Client: One glutamate on a target helix meets tryptophan, leucine and arginine side chains from my starting binder. The target is a RimI-like ribosomal protein S18 acetylase from Treponema: MKQFIVDNMLIKKCSLSDVEELAQLNKLLIKDEKSDNTMNIEELKARMHGFLENDYAAYFFMEENKIIGYALVRHTSNPMYLRQFYIDRNFRRQGKGRAALKVLLKELKTDKIDIEVLSWNEAAIKFWESCGFIERSRYMRLEK

The starting minibinder has 64 residues: MNAFQEQVWNIYLDFLRRKGDRATWADFLAELAAASRAFTPEQRKEAREMLPELRKRFEDFMRN

Structure prediction before any mutation:
């Protein structure tokens, strides 16, 4: 008798020893979002260290002993703020993003969380809307 | 990058490492100004010349 495996995704809270891995994943997230952020790996490591030293906690999402993504959460705000959320491109099928959000919210013991999404990131916008997120405001910049 | 420029770069990285998203450009400028009391006039000029690029990088830091 073999039970179908449901919710086999594990979550691990990160420590400062994870900063290098988190920074590498952050670099991939920046590329994925087609962000205009130009920070190099030294800067990303420094910032991640500063995040974890202050108001943020980071979490790895794990499947079959592999890190498949991460989240970075400001836990000192209400609602909490999900600043970064990334699932490895090779695992972005069959609801992995939604599963990751589910285990994250359970770990945080919250049913409310804020995100920001770049306006040109149509795939991410559709994902968040499908999870029930509702737009609350727009950030706009005048370029000269 | 020469040794002095690397020193300024490391002041910037150390600032980021301590502050996370609590960082402000004004706080960085205050820390650099304090450190600059030990700089020569030539070094102060060189640090000042680095500021436009550091400002641009700081803006990226605060956005993502």
């Amino acid at each position: 008798m073999k039970q179908f495996i449901v919710d086999n995704m594990l979550i691990k809270k990160c420590s400062l020893s994870d900063v290098e891995e988190l920074a590498q994943l952050n670099k991939l997230l920046i590329k994925d979002e087609k962000s205009d952020n130009t920070m190099n790996i030294e800067e990303l490591k420094a910032r991640m260290h500063g995040f974890l030293e202050n108001d943020y906690a980071a979490y790895f999402f794990m499947e079959e002993n592999k890190i498949i993504g991460y989240a970075l959460v400001r836990h000192t705000s209400n609602p909490m703020y999900l600043r970064q959320f990334y699932i490895d491109r090779n695992f972005r099928r069959q609801g992995k993003g939604r599963a990751a959000l589910k285990v994250l919210l359970k770990e945080l013991k919250t049913d409310k969380i804020d995100i920001e999404v770049l306006s040109w990131n149509e795939a991410a916008i559709k994902f968040w809307e499908s999870c029930g997120f509702i737009e609350r405001s727009r950030y706009m910049r005048l370029e000269k | 990058m020469n040794a002095f420029q690397e020193q300024v770069w490391n002041i910037y990285l150390d600032f980021l490492r301590r502050k996370g998203d609590r960082a402000t450009w004004a706080d960085f400028l205050a820390e650099l100004a304090a450190a600059s009391r030990a700089f020569t006039p030539e070094q102060r000029k060189e640090a000042r010349e680095m500021l436009p690029e550091l400002r641009k990088r700081f803006e990226d830091f605060m956005r993502n």

Consultant: That is the target's Glu43. Your first helix lies along the helix carrying it, the following loop reaches the target's Asn54 to Tyr56, and your C-terminal tail approaches its Arg47 and Arg83. All structures and outcomes here are computed, not measured.

Client: What does the first round give, with asparagine in place of Tyr12, glutamate in place of Arg57 and tyrosine in place of Arg63?

Consultant: It ranks far lower, with no reliable pose. Arg57, in the binder's third helix, forms a salt bridge with the target's Glu43, so glutamate probably turns attraction into repulsion. Tyr12 only grazes Glu43, and Arg63 sits near the target's like-charged Arg141, but their effects cannot be separated.

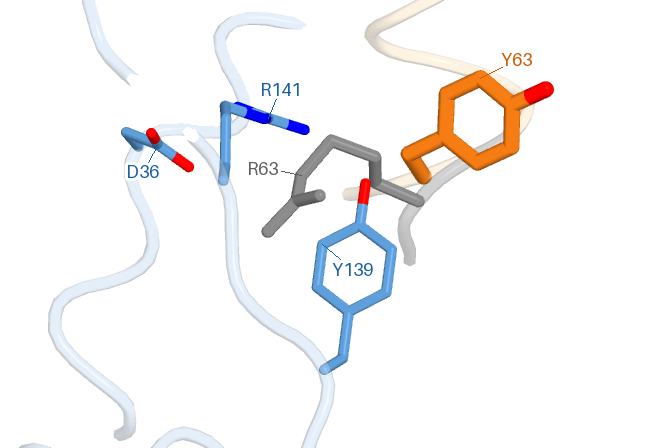
Tyrosine (orange) in place of Arg63 (gray), overlaid on the earlier pose near the target's Asp36, Tyr139 and Arg141 (blue). Each close-up shows one of several predicted models, with close polar atoms joined by dashes; the text goes by what most predictions agree on, which may be fewer bonds.

Client: And glutamine in place of Asp21, with aspartate in place of Phe61?

Consultant: That is predicted to weaken binding greatly, leaving the pose uncertain. The binder's Asp21 pairs with the target's Arg74 and Arg83, salt bridges that neutral glutamine cannot make. Aspartate also seems a poor substitute for the ring resting on the target's Met39 and Arg47.

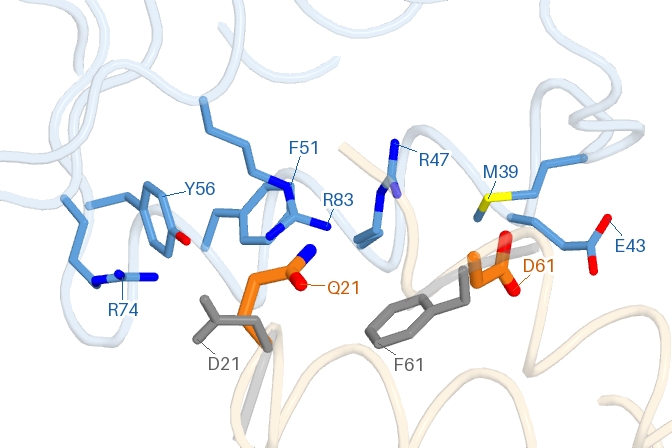
Glutamine in place of Asp21 and aspartate in place of Phe61, overlaid on the earlier pose near the target's Met39, Arg47, Arg74 and Arg83.

Client: What about leucine in place of Phe58 and arginine in place of Phe61?

Consultant: This is a better predicted binder and becomes the baseline. Position 61 leaves the target's Met39 and Arg47 to lie against its Tyr139, while neither residue at 58 makes lasting contact. The binder's Tyr12 and Leu16 now engage the target's Glu43, and its Asn64 hydrogen-bonds to the target's Glu33. The gain may come from this wider resettling.

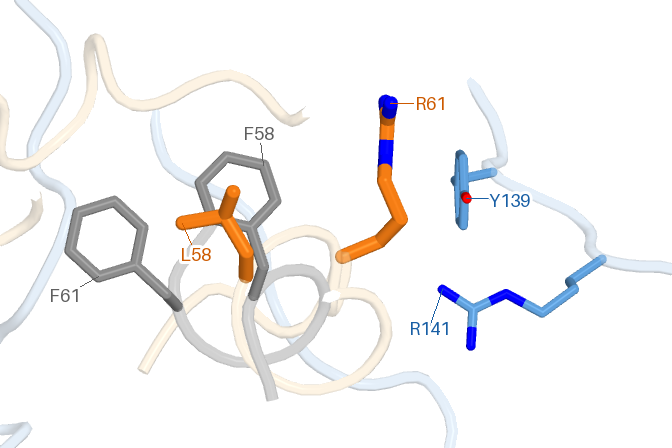
Arginine in place of Phe61 and leucine in place of Phe58, with the old binder overlaid on the new pose by the target's Tyr139 and Arg141.

Client: In the first helix, how about isoleucine in place of Phe4, glutamate in place of Gln5 and alanine in place of Arg17?

Consultant: Together they are expected to help, and all carry forward. Positions 4 and 5 have no steady partners. Alanine keeps the packing on the target's Ala46 and His49 and the backbone bond to Gly50, and adds one to His49, so a long side chain seems unnecessary. The binder's Arg61 also gains a salt bridge with the target's Glu116.

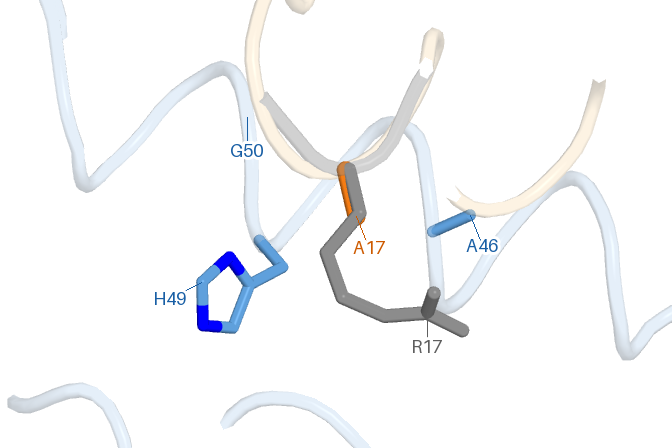
Alanine in place of Arg17, beside the target's Ala46, His49 and Gly50.

Client: Suppose we take tyrosine in place of Leu16, leucine in place of Arg18 and leucine in place of Arg57?

Consultant: The ranking drops sharply, and no dependable pose emerges. Leucine at 57 cannot keep the salt bridge to the target's Glu43, and tyrosine may crowd the spot where Leu16 meets the target's Glu43 and Ala46. Arg18 bonds to the target's Asn54 through backbone, so its side chain's role is unclear.

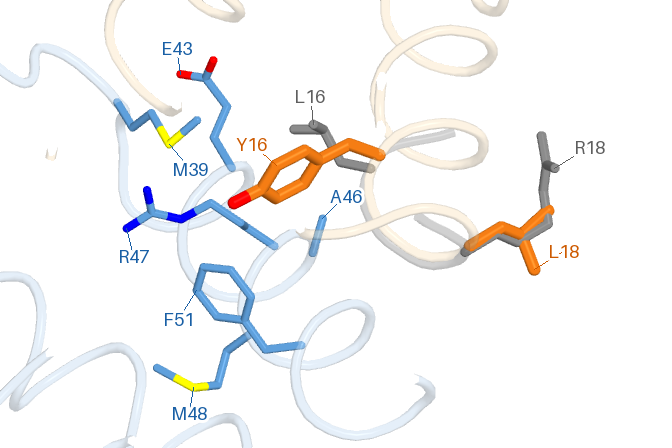
Tyrosine in place of Leu16 and leucine in place of Arg18, overlaid on the earlier pose near the target's Glu43, Ala46 and Arg47.

Client: How does glutamine in place of Arg18 fare with serine in place of Asn64?

Consultant: The pair is expected to hurt badly, and the binder's placement becomes uncertain. Asn64, the binder's last residue, hydrogen-bonds to the target's Glu33 and Ser35, rests on Leu29, and makes backbone bonds to Asn26, Asn37 and Arg47. Serine may be too short to sustain that network.

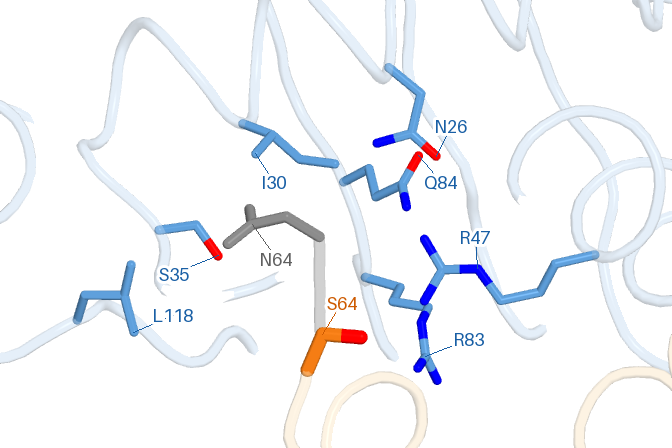
Serine in place of Asn64, overlaid on the earlier pose near the target's Asn26, Ser35 and Arg47.

Client: And valine in place of Ala17, glutamine in place of Arg18 and threonine in place of Asn64?

Consultant: That makes a much poorer predicted binder, though it still has a pose. Threonine loses the bonds to the target's Glu33 and Asn37, and valine loses the backbone bond to its His49. Glutamine keeps the bond to the target's Asn54, but appears in both this round and the previous one, so it cannot be cleared.

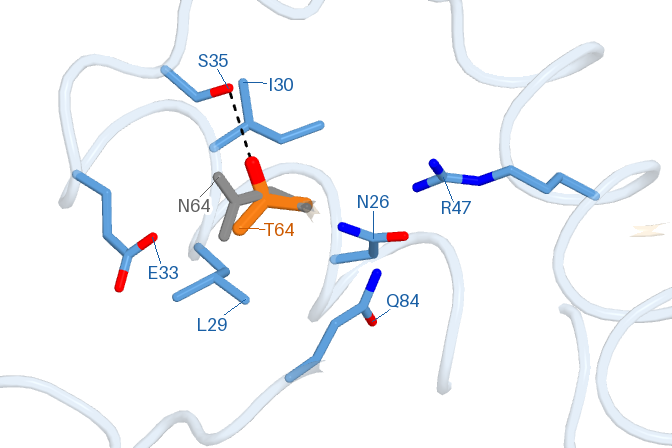
Threonine in place of Asn64, among the target's Asn26, Leu29, Glu33 and Ser35.

Client: What comes of tyrosine in place of Trp9, tryptophan in place of Arg22 and proline in place of Arg63?

Consultant: Predicted binding weakens greatly, without a trustworthy pose. In the baseline, Trp9 hydrogen-bonds to the target's Glu42, while Arg22 and Arg63 pair with its Asp55 and Glu116. Both charges disappear, and proline may distort a stretch of backbone that bonds to the target's Arg83 and Gln84.

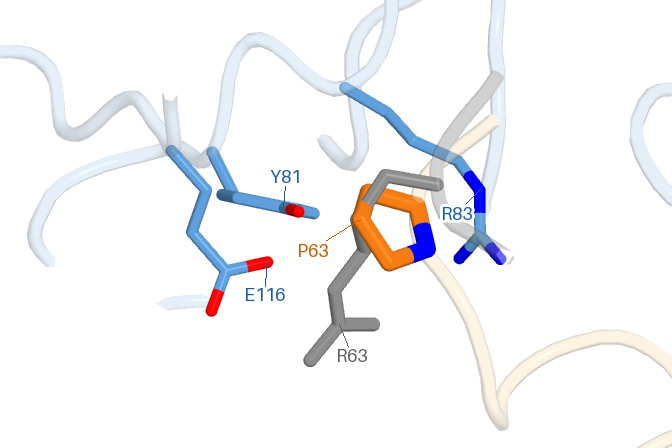
Proline in place of Arg63, near the target's Tyr81, Arg83 and Glu116.

Client: What about lysine in place of Arg22 and lysine in place of Met62?

Consultant: They are predicted to strengthen binding, and both join the baseline. Lys22 keeps the salt bridge to the target's Asp55, though not the hydrogen bond to Asn54. Lys62 lies against the target's Met39 as well as Asn37, presumably using its hydrocarbon stem. Other contacts come and go, including the loss of the binder's Asp21 bridge to the target's Arg74, so the gain has no obvious single source.

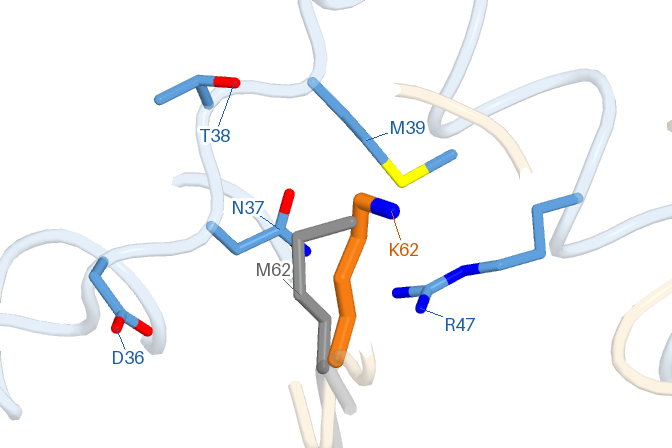
Lysine in place of Met62, beside the target's Asn37, Met39 and Arg47.

Client: Next, valine in place of Leu16 and glutamate in place of Lys19?

Consultant: This round ranks far below the baseline and yields no convincing pose. Valine is shorter than leucine and less suited to helices, so it may not reproduce the fit against the target's Glu43 and Ala46. Lys19 only brushes the target's Gly50 and Asn54, which says little about the charge reversal.

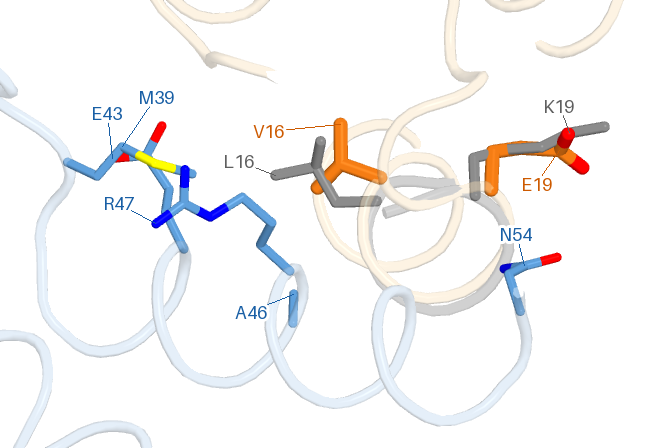
Valine in place of Leu16 and glutamate in place of Lys19, overlaid on the earlier pose near the target's Glu43, Ala46 and Asn54.

Client: And tyrosine in place of Gly20, with methionine in place of Arg61?

Consultant: The ranking is about level, so the baseline stays. Tyrosine fills space that glycine hardly reaches, lying against the target's Arg47, Gly50, Phe51 and Asn54 to Tyr56, with a hydrogen bond to Asp55. Methionine trades the target's Glu116 and Tyr139 for Met39 and Arg47, and the binder's Ala17 loses the target's His49. Gains and losses may cancel.

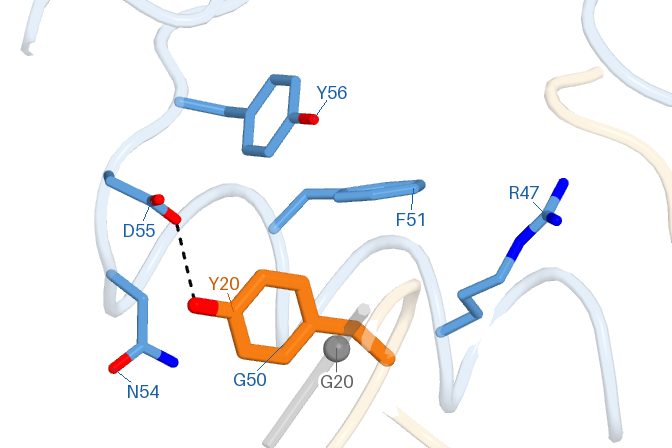
Tyrosine in place of Gly20, among the target's Arg47, Phe51, Asp55 and Tyr56.

Client: How about leucine in place of Lys19, threonine in place of Arg57 and valine in place of Arg63?

Consultant: Expect these to hurt considerably, with no well-defined pose. All remove positive charge. Lys19 has little contact to lose, so the missing salt bridges from positions 57 and 63 to the target's Glu43 and Glu116 are the likelier cause.

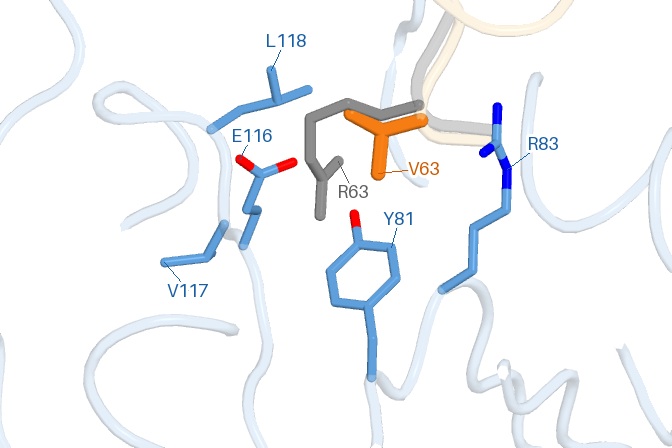
Valine in place of Arg63, near the target's Tyr81, Arg83 and Glu116.

Client: What happens with alanine in place of Leu16 and tyrosine in place of Lys62?

Consultant: The result is a far poorer predicted binder whose pose is unresolved. Alanine probably leaves a gap against the target's Glu43 and Ala46, and a rigid ring may fit its Asn37 and Met39 less well than flexible lysine.

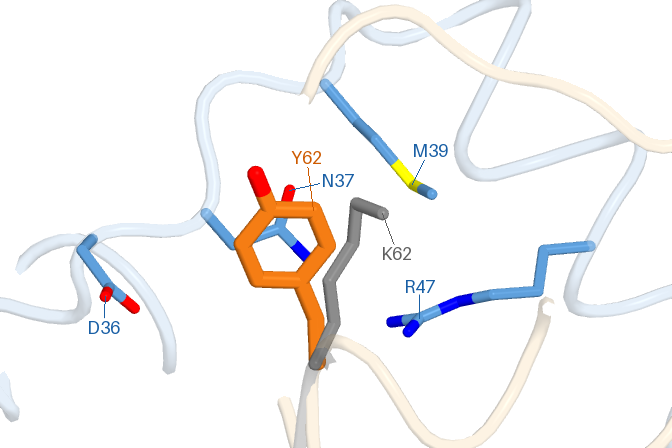
Tyrosine in place of Lys62, near the target's Asn37, Met39 and Arg47.

Client: And phenylalanine in place of Trp9, isoleucine in place of Ala17 and arginine in place of Lys22?

Consultant: That set ranks much lower and lacks a credible pose. Phenylalanine cannot donate tryptophan's hydrogen bond to the target's Glu42. Isoleucine, like valine, branches next to the backbone, which may disturb the close approach to the target's His49 and Gly50. Arginine at 22 appears in earlier baselines, so it is less suspect.

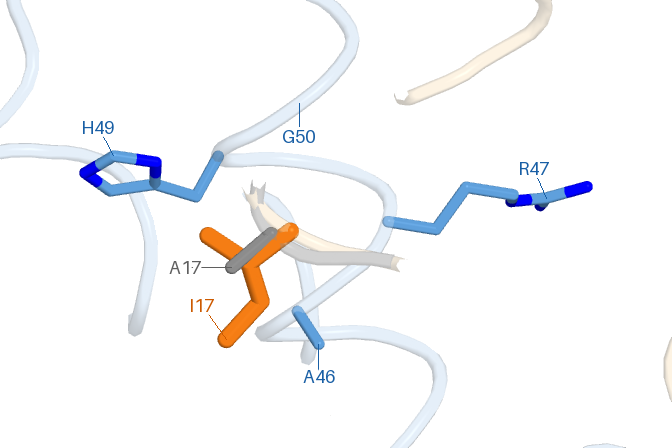
Isoleucine in place of Ala17, overlaid on the earlier pose near the target's Ala46, His49 and Gly50.

Client: What of phenylalanine in place of Tyr12 and tryptophan in place of Leu13?

Consultant: A large loss of binding is predicted, and the pose is in doubt. Phenylalanine lacks the hydroxyl that bonds to the target's Glu43, and tryptophan may be too bulky where leucine lies against Glu42 and Glu43.

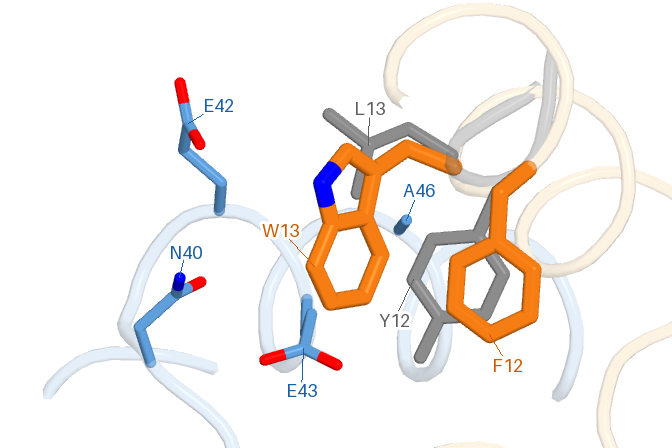
Tryptophan in place of Leu13 and phenylalanine in place of Tyr12, overlaid on the earlier pose near the target's Glu42 and Glu43.

Client: And tyrosine in place of Trp9, with phenylalanine in place of Tyr12?

Consultant: This also ranks far lower, although a pose remains. Tyr9 hydrogen-bonds to the target's Asn40 and Glu43 instead of Glu42, while Phe12 makes no stable contact. The binder's Leu13 loses the target's Glu42, and its Arg63 loses the bridge to Glu116. Aromatic character alone seems insufficient here.

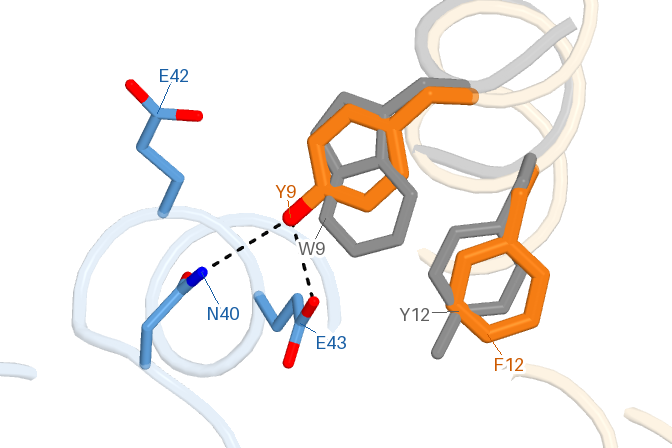
Tyrosine in place of Trp9 and phenylalanine in place of Tyr12, by the target's Asn40, Glu42 and Glu43.

Client: Which design comes out best?

Consultant: The ninth round's baseline, carrying Ile4, Glu5, Ala17, Lys22, Leu58, Arg61 and Lys62. It ranks far above the start, with a confidently predicted interface: MNAIEEQVWNIYLDFLARKGDKATWADFLAELAAASRAFTPEQRKEAREMLPELRKRLEDRKRN

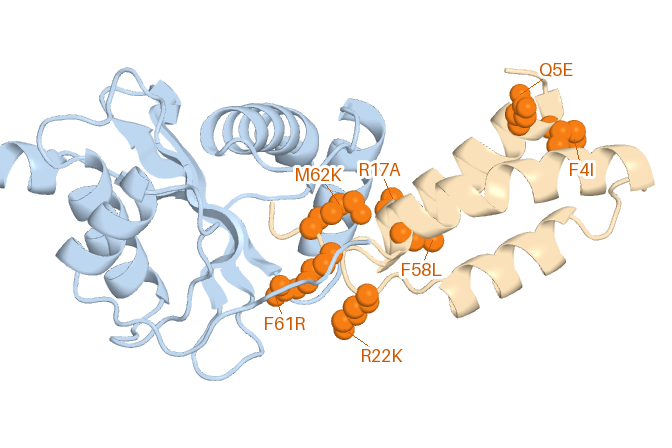
The final complex, with the target pale blue, the binder pale orange and the changed side chains as orange spheres.

Client: So what does this target want?

Consultant: Replacements come in groups, so individual preferences are inferences. Around the target's Glu42, Glu43 and Ala46, the predictions favor the binder's hydrogen-bonding rings Trp9 and Tyr12, its mid-sized Leu13 and Leu16, and positive Arg57. Small Ala17 suits the target's His49 and Gly50, and binder position 18, best left as arginine, supplies a backbone bond to Asn54.

They also favor matched charges: the binder's Asp21 facing the target's Arg83, Lys22 facing Asp55, and Arg61 and Arg63 facing Glu116. The tail does best with flexible Lys62 and with Asn64 reaching the target's Glu33 and Ser35. They argue against removing the charges at 21, 57 or 63, resizing the leucines, branching at 17, dropping the hydroxyl at 12 or shortening residue 64.